Designing a minibinder against a Persephonella chemoreceptor zinc-binding domain protein

The target is a chemoreceptor zinc-binding domain-containing protein from Persephonella sp.

Target sequence: MKNENEILNEIDIYISYHLICLNKLIKAFNGKTKPELTDCHSCPFGKKFNELKNINHLSAKIKTFINEIDNIHCDFHHVTYTASKEGLSWEKLEKLNKISDLLVLKLLKLKMIIKNSN

Starting minibinder: MSDEELLKKVVKLLKSVAPLMIDSEEDEKLFMKLVSRVVSIVTEYGAAGADEAIKKVEEKIKELKDNPKKVLALKNAKKVLEDVKQ

Here is the predicted structure of the unmutated complex.
Amino acid sequence: MKNENEILNEIDIYISYHLICLNKLIKAFNGKTKPELTDCHSCPFGKKFNELKNINHLSAKIKTFINEIDNIHCDFHHVTYTASKEGLSWEKLEKLNKISDLLVLKLLKLKMIIKNSN
Amino acid sequence: MSDEELLKKVVKLLKSVAPLMIDSEEDEKLFMKLVSRVVSIVTEYGAAGADEAIKKVEEKIKELKDNPKKVLALKNAKKVLEDVKQ
Repeated sequence: MKNENEILNEIDIYISYHLICLNKLIKAFNGKTKPELTDCHSCPFGKKFNELKNINHLSAKIKTFINEIDNIHCDFHHVTYTASKEGLSWEKLEKLNKISDLLVLKLLKLKMIIKNSN
Repeated sequence: MSDEELLKKVVKLLKSVAPLMIDSEEDEKLFMKLVSRVVSIVTEYGAAGADEAIKKVEEKIKELKDNPKKVLALKNAKKVLEDVKQ
């Protein structure tokens, strides 16, 4: 069973994974190379974040917040997939940036919520 | 400053640095360490922790001083943290 400090440190890793992934995808689109496309639960972020969803001692409030974050992350993957098929328009790039802003913000808030619950 | 405003500034800071830290596995490891340090200080201490976070950014600038693109990005991140102190 993961303790609070392990969970808090893992959230930093989730933030890092996402931001690295975002910028690698943008670089691939700009270089007209094929971006790596995976299911949202199969990528490094998704795998680690699914482990967090299965921690039973977390409150219903925290689990609701985790599920919201998971949905936002899957929206990111959906827009990325659409961009791979239709091209990365300015509209899609703006949408990816807005989803990314929200995802990172929610991860920071999750960290604050977990820390304050103790 | 509210916790929401502080966290939005942290998001802006991390997103501004990230594009410059993906050129190699070494860069990605340095970015992950920067994220851990900044996020932990800010979430632990709020705006009061901004000075310690600035010191960590300054240490990273010194480590990367022979890469002017990365130094510029970190100086911009430092300025965001300095604005948080107000």

All structures and binding effects here are model predictions, and experiments might show something different.

The first candidate carries K15R, in the binder's first helix, and predicted affinity is essentially unchanged. The original lysine forms a salt bridge with target Asp101, hydrogen bonds to Asn97 and rests against target Leu19. Arginine keeps the salt bridge but gives up the Asn97 and Leu19 contacts, which suggests that the charge pairing matters more than those extras. The starting design remains the current lead.

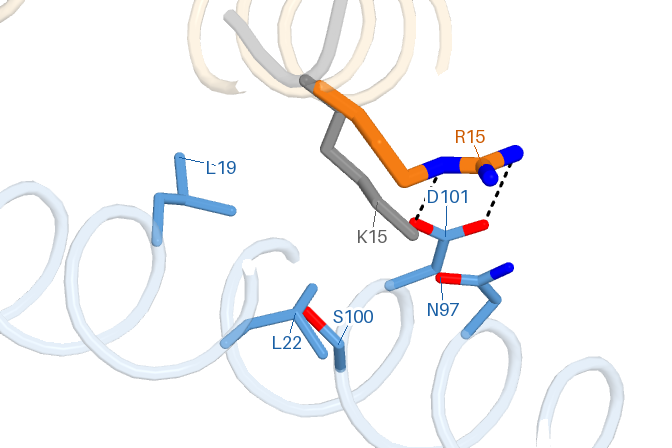
K15R near target Leu19, Asn97 and Asp101, with the old side chain in gray, the new one in orange and target residues in blue. Here and below, any dashes link polar atoms that lie close in one sampled model; the description keeps to bonds found in a majority of the models.

With V10K, also in the first helix, the binder is far less likely to bind, by the model. Val10 lies against target Leu108, whereas the lysine version cannot be placed reliably on the target, so there are no new contacts to inspect. A charged group is probably hard to accommodate in this hydrophobic spot. Valine stays.

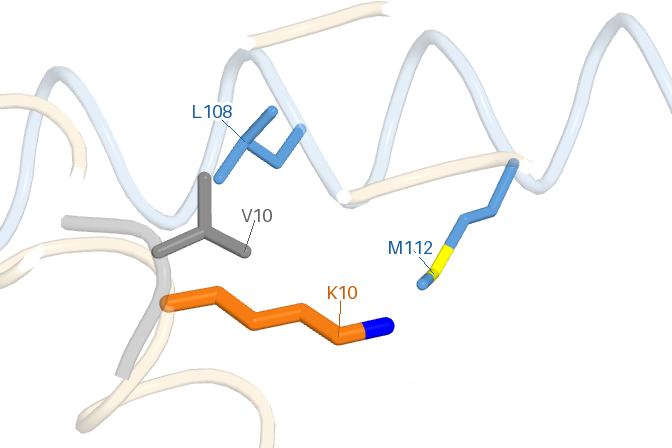
V10K with target Leu108 and Met112.

L7V shortens a side chain one helical turn earlier, and the modelled interface deteriorates. Binder Leu7 nestles against target Leu108, Lys109 and Met112. Valine still meets Leu108 and Met112, but trades Lys109 for Leu105. The smaller residue may fill this largely nonpolar patch less well, and valine is also a poorer helix former. The mutation is dropped.

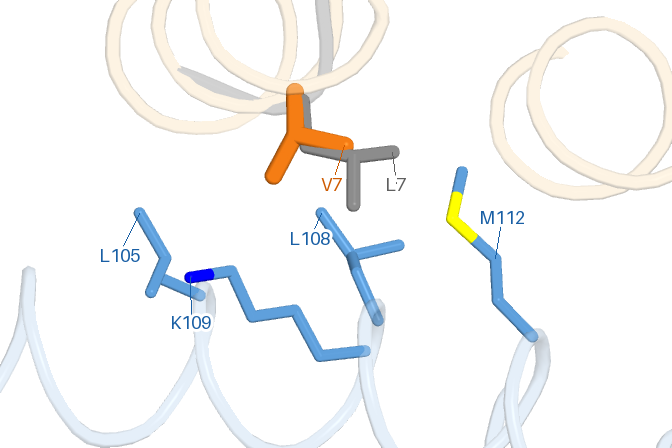
L7V among target Leu105, Leu108, Lys109 and Met112.

The next candidate combines K15R with P19L, and predicted affinity is higher. Binder Pro19, at the end of the first helix, touches only target Asn23, while leucine there also reaches Leu22 and Ile26. Arg15 holds the Asp101 salt bridge and lies along target Leu22 and Asn97. The backbone of binder Ile22 gains hydrogen bonds to target Asn23 and Lys27, though some packing is lost elsewhere, including that of Val10 against Leu108.

Since K15R alone made no difference, the added hydrophobic surface at position 19 is the likelier source of the gain, although it may need the arginine beside it. Both mutations enter the current lead.

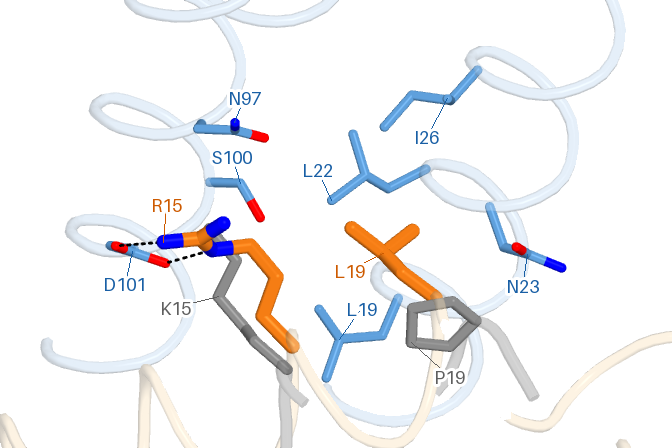
K15R and P19L with target Leu22, Asn23, Ile26, Asn97 and Asp101.

E4D, near the start of the first helix, has a neutral predicted effect. Binder Glu4 forms a salt bridge with target Lys109, and aspartate does the same despite being one carbon shorter. Either acid seems able to meet this long, flexible lysine. The current lead keeps its glutamate.

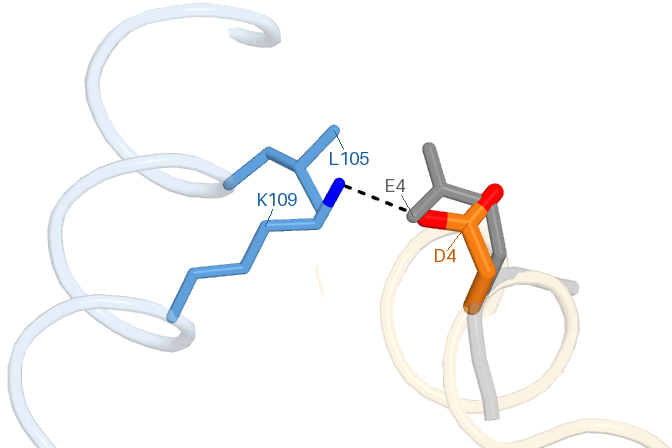
E4D beside target Leu105 and Lys109.

V10L is expected to help. In the current lead, binder Val10 only grazes target Leu108, and the longer leucine makes proper contact with it. Binder Leu7 shifts from target Leu105 to Lys109, while binder Val35 loses touch with Ile15. A larger hydrophobic side chain plausibly fills the space better, without the charge that lysine brought. V10L is carried forward.

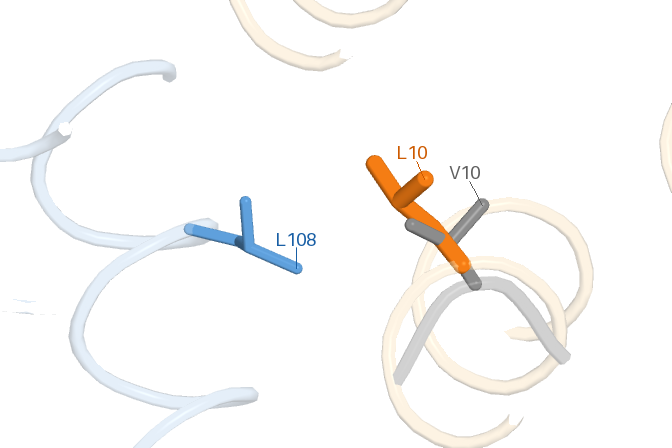
V10L next to target Leu108.

Changing that new leucine to its isomer, L10I, leaves the binder about as likely to bind, by the model. Isoleucine hardly reaches target Leu108, but binder Leu7 picks up Leu105 and Met112, and Val35 regains Ile15. These gains may compensate, so hydrophobic bulk at position 10 could matter more than the direct Leu108 contact. Leucine is retained.

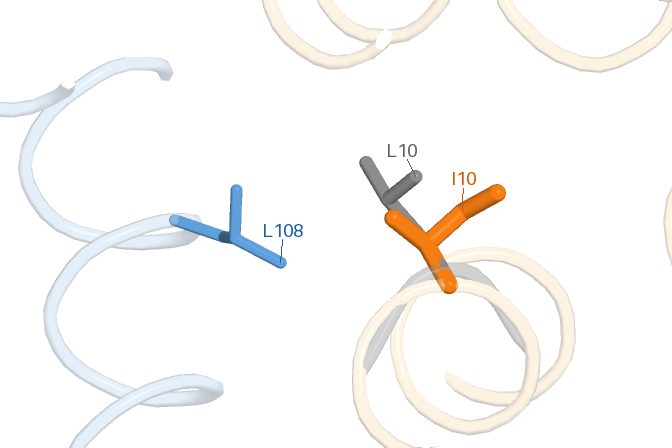
L10I next to target Leu108.

In the binder's second helix, E28D lowers predicted affinity. Like glutamate, aspartate lies against target Ile20 and forms a salt bridge with Lys24, so its own contacts do not explain the decline. Nearby, binder Ile22 and Phe31 gain contact with Ile20, while binder Leu19 loses Asn23 and Ile26. The shorter side chain may pull this end of the binder into a less favorable position. Glu28 stays.

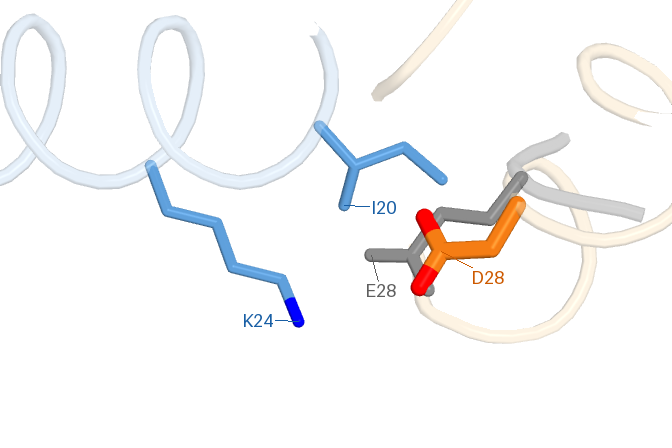
E28D with target Ile20 and Lys24.

A18W in the first helix and V39Y in the second come together, and their predicted effect is strongly negative. In the current lead, binder Ala18 just brushes target Leu19 and Asn23, and Val39 sits against Asp12, Leu108 and Lys111. With both aromatic rings present, the model finds no dependable binding arrangement. Crowding is a reasonable guess, but either mutation or both could be responsible. Neither is kept.

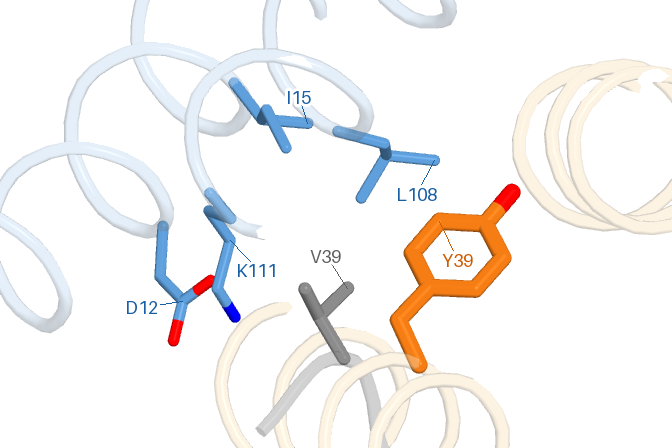
V39Y among target Asp12, Ile15, Leu108 and Lys111.

E44N removes a charge at the end of the second helix, and the modelled interface holds steady. The salt bridge from binder Glu44 to target Lys115 becomes a hydrogen bond from asparagine. Binder Leu7 loses Lys109, and Ser40 loses a hydrogen bond to target Asp12, at no apparent overall cost. A neutral polar partner seems sufficient for Lys115. The current lead is unchanged.

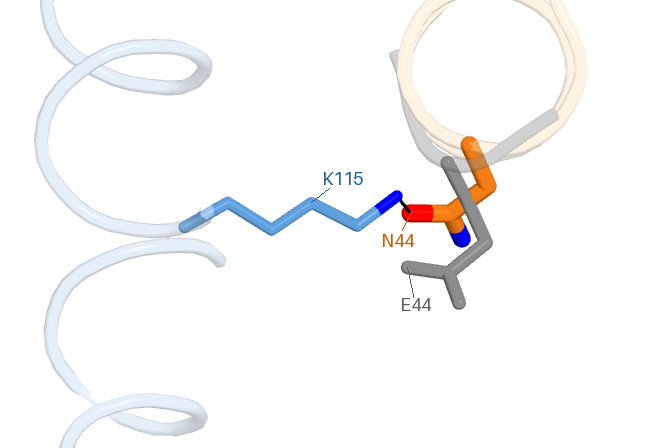
E44N beside target Lys115.

One residue earlier, T43D is expected to hurt. Binder Thr43 rests against target Met112. Aspartate abandons that contact for a salt bridge with Lys111 and a backbone hydrogen bond with Lys115. Binder Asp3 and Leu7 now touch Met112, but both Leu10 and Val39 come away from Leu108, and Ser40 loses its bond to Asp12. The new polar contacts apparently do not repay the disturbed packing, so threonine remains.

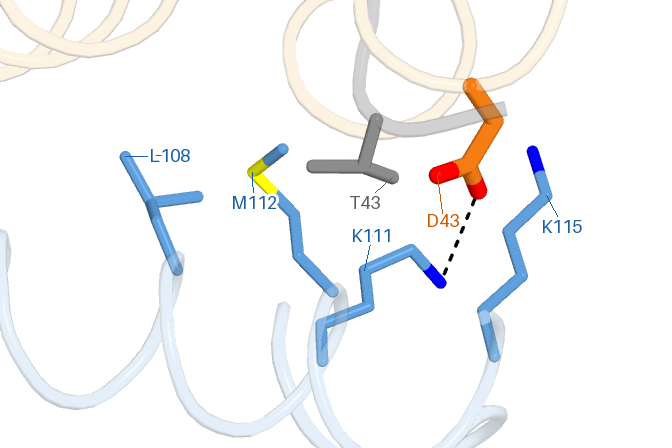
T43D with target Leu108, Lys111, Met112 and Lys115.

Predicted affinity stays about level with M32E, in the middle of the second helix. Binder Met32 lies across target Ser16 and Ile20, and glutamate touches the same residues. Its methylene groups can presumably supply the contact while the carboxylate stays in water. The mutation is not adopted.

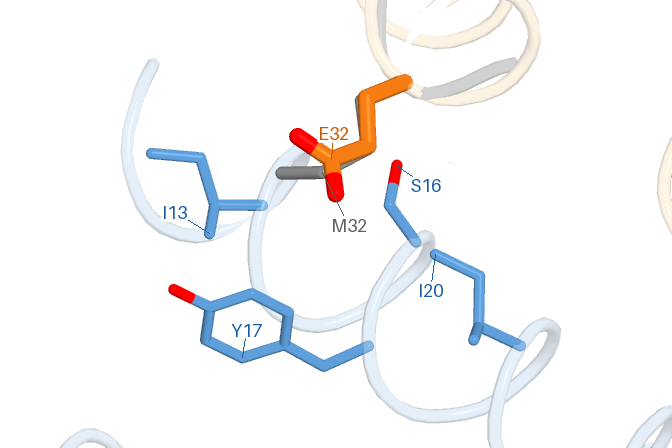
M32E near target Ile13, Ser16, Tyr17 and Ile20.

The following candidate pairs E4Y with I22Y, the latter in the loop between the first and second helices, and the modelled interface deteriorates sharply. Tyr4 forfeits the Lys109 salt bridge and only skims target Leu105. Tyr22 keeps the backbone hydrogen bond to Lys27 but loses both the bond and the packing that isoleucine had with Asn23.

Binder Met21 moves against target Ile20 and Asn23, while Lys8 leaves Leu105 and Arg15 leaves Leu22 and Asn97. Both ends of the first helix seem unsettled, and the blame cannot be assigned to one tyrosine. Both are discarded.

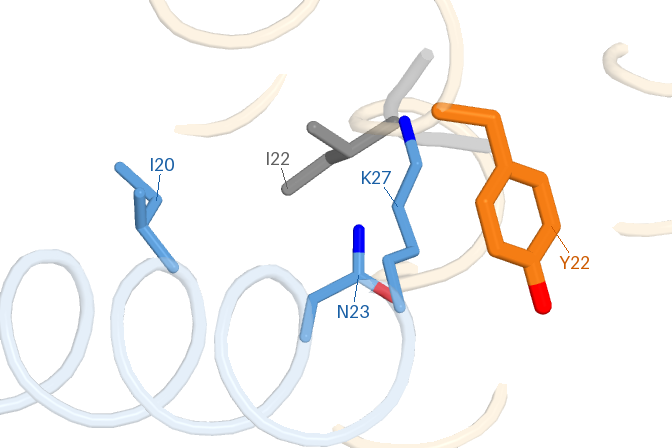
I22Y with target Ile20, Asn23 and Lys27.

E28Q makes no real difference to predicted affinity. Glutamine stays against target Ile20 but lacks the salt bridge to Lys24. Binder Ala18 gains contact with target Leu19, while binder Leu19 loses Ile26 and the Ile22 backbone loses its bond to Asn23. Aspartate kept the charge and fared worse, so length appears to count for more than charge at position 28. The current lead retains glutamate.

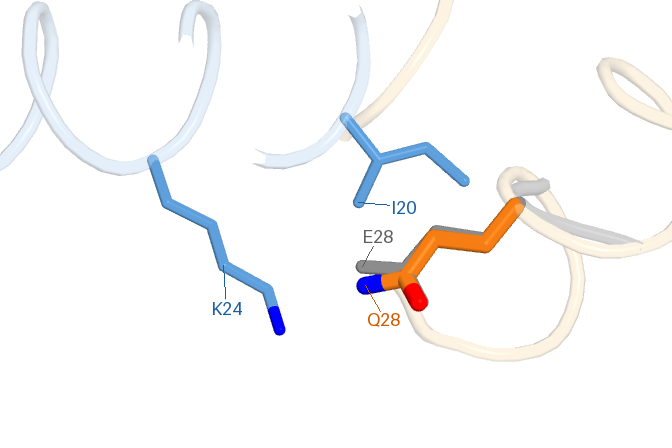
E28Q with target Ile20 and Lys24.

With K60A, in the third helix, the binder is more likely to bind, by the model. Neither lysine nor alanine has a lasting contact with the target, so direct interactions cannot account for this. In the second helix, binder Phe31 gains contact with target Ile20, and Val35 with Ile15. Alanine favors helices and might subtly steady the fold, though that is speculation. K60A joins the current lead.

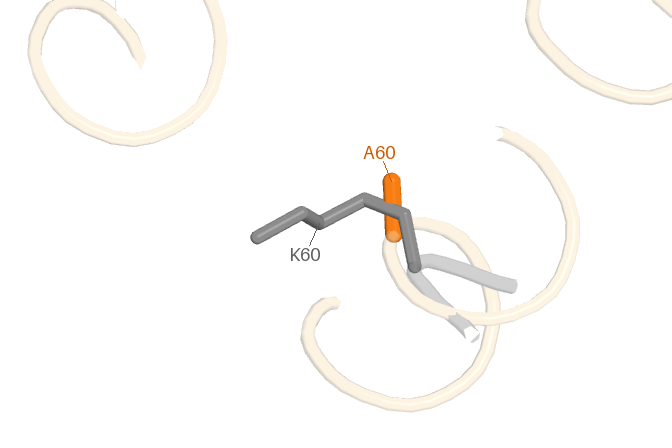
K60A, with no target residue close enough to be drawn.

Back in the first helix, V11A leaves the modelled interface about as good as before. Binder Val11 touches target Asp101, Val104 and Leu105, and alanine keeps only Val104. Meanwhile, binder Arg15 gains target Leu19, Thr43 gains Lys111 and Phe31 loses Ile20. Small adjustments elsewhere may offset the missing bulk. Val11 is left in place.

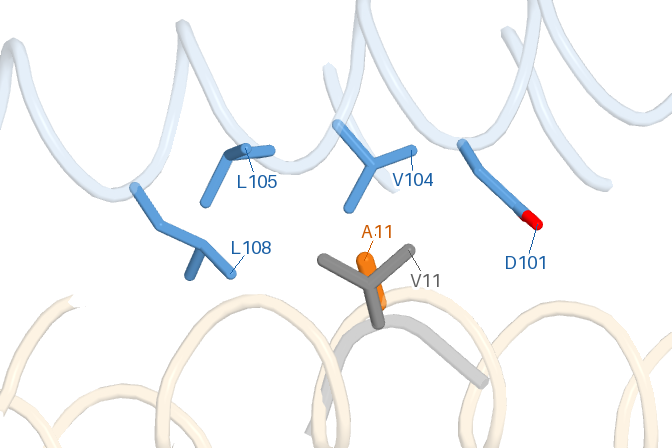
V11A among target Asp101, Val104, Leu105 and Leu108.

The best design overall carries V10L, K15R, P19L and K60A. It is far more likely to bind than the starting design, by the model, and its interface is predicted with confidence.

Final sequence: MSDEELLKKLVKLLRSVALLMIDSEEDEKLFMKLVSRVVSIVTEYGAAGADEAIKKVEEAIKELKDNPKKVLALKNAKKVLEDVKQ

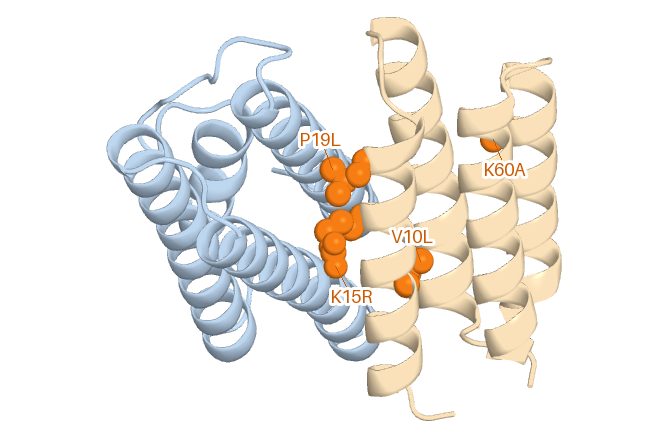
The final complex, with the target in pale blue, the binder in pale orange and the side chains that differ from the start as orange spheres.

For this target, the predictions favor a binder whose first two helices cover its nonpolar patches with medium-sized hydrophobic side chains. Around target Leu108, that means leucine at binder position 7 and leucine or isoleucine at 10, with Val39 alongside and Thr43 against Met112. At the other end, leucine at 19, tested together with Arg15, covers target Leu22 and Ile26. Binder Phe31 and Val35 meet target Ile20 and Ile15, though neither was varied. Away from the interface, alanine is preferred to lysine at 60.

Polar contacts surround this packing. The favored designs have a basic residue at binder position 15 for target Asp101, an acid at 4 for Lys109, and a loop whose backbone bonds to Asn23 and Lys27. Position 28 accepts glutamate or glutamine, and 44 accepts glutamate or asparagine. Positions 11 and 32 tolerate alanine and glutamate, respectively.

The predictions argue against lysine at 10, aspartate at 43, shortening Leu7 or Glu28, and the paired aromatic substitutions at 18 and 39 or at 4 and 22. In these models, keeping the hydrophobic packing intact generally looks more valuable than adding a salt bridge.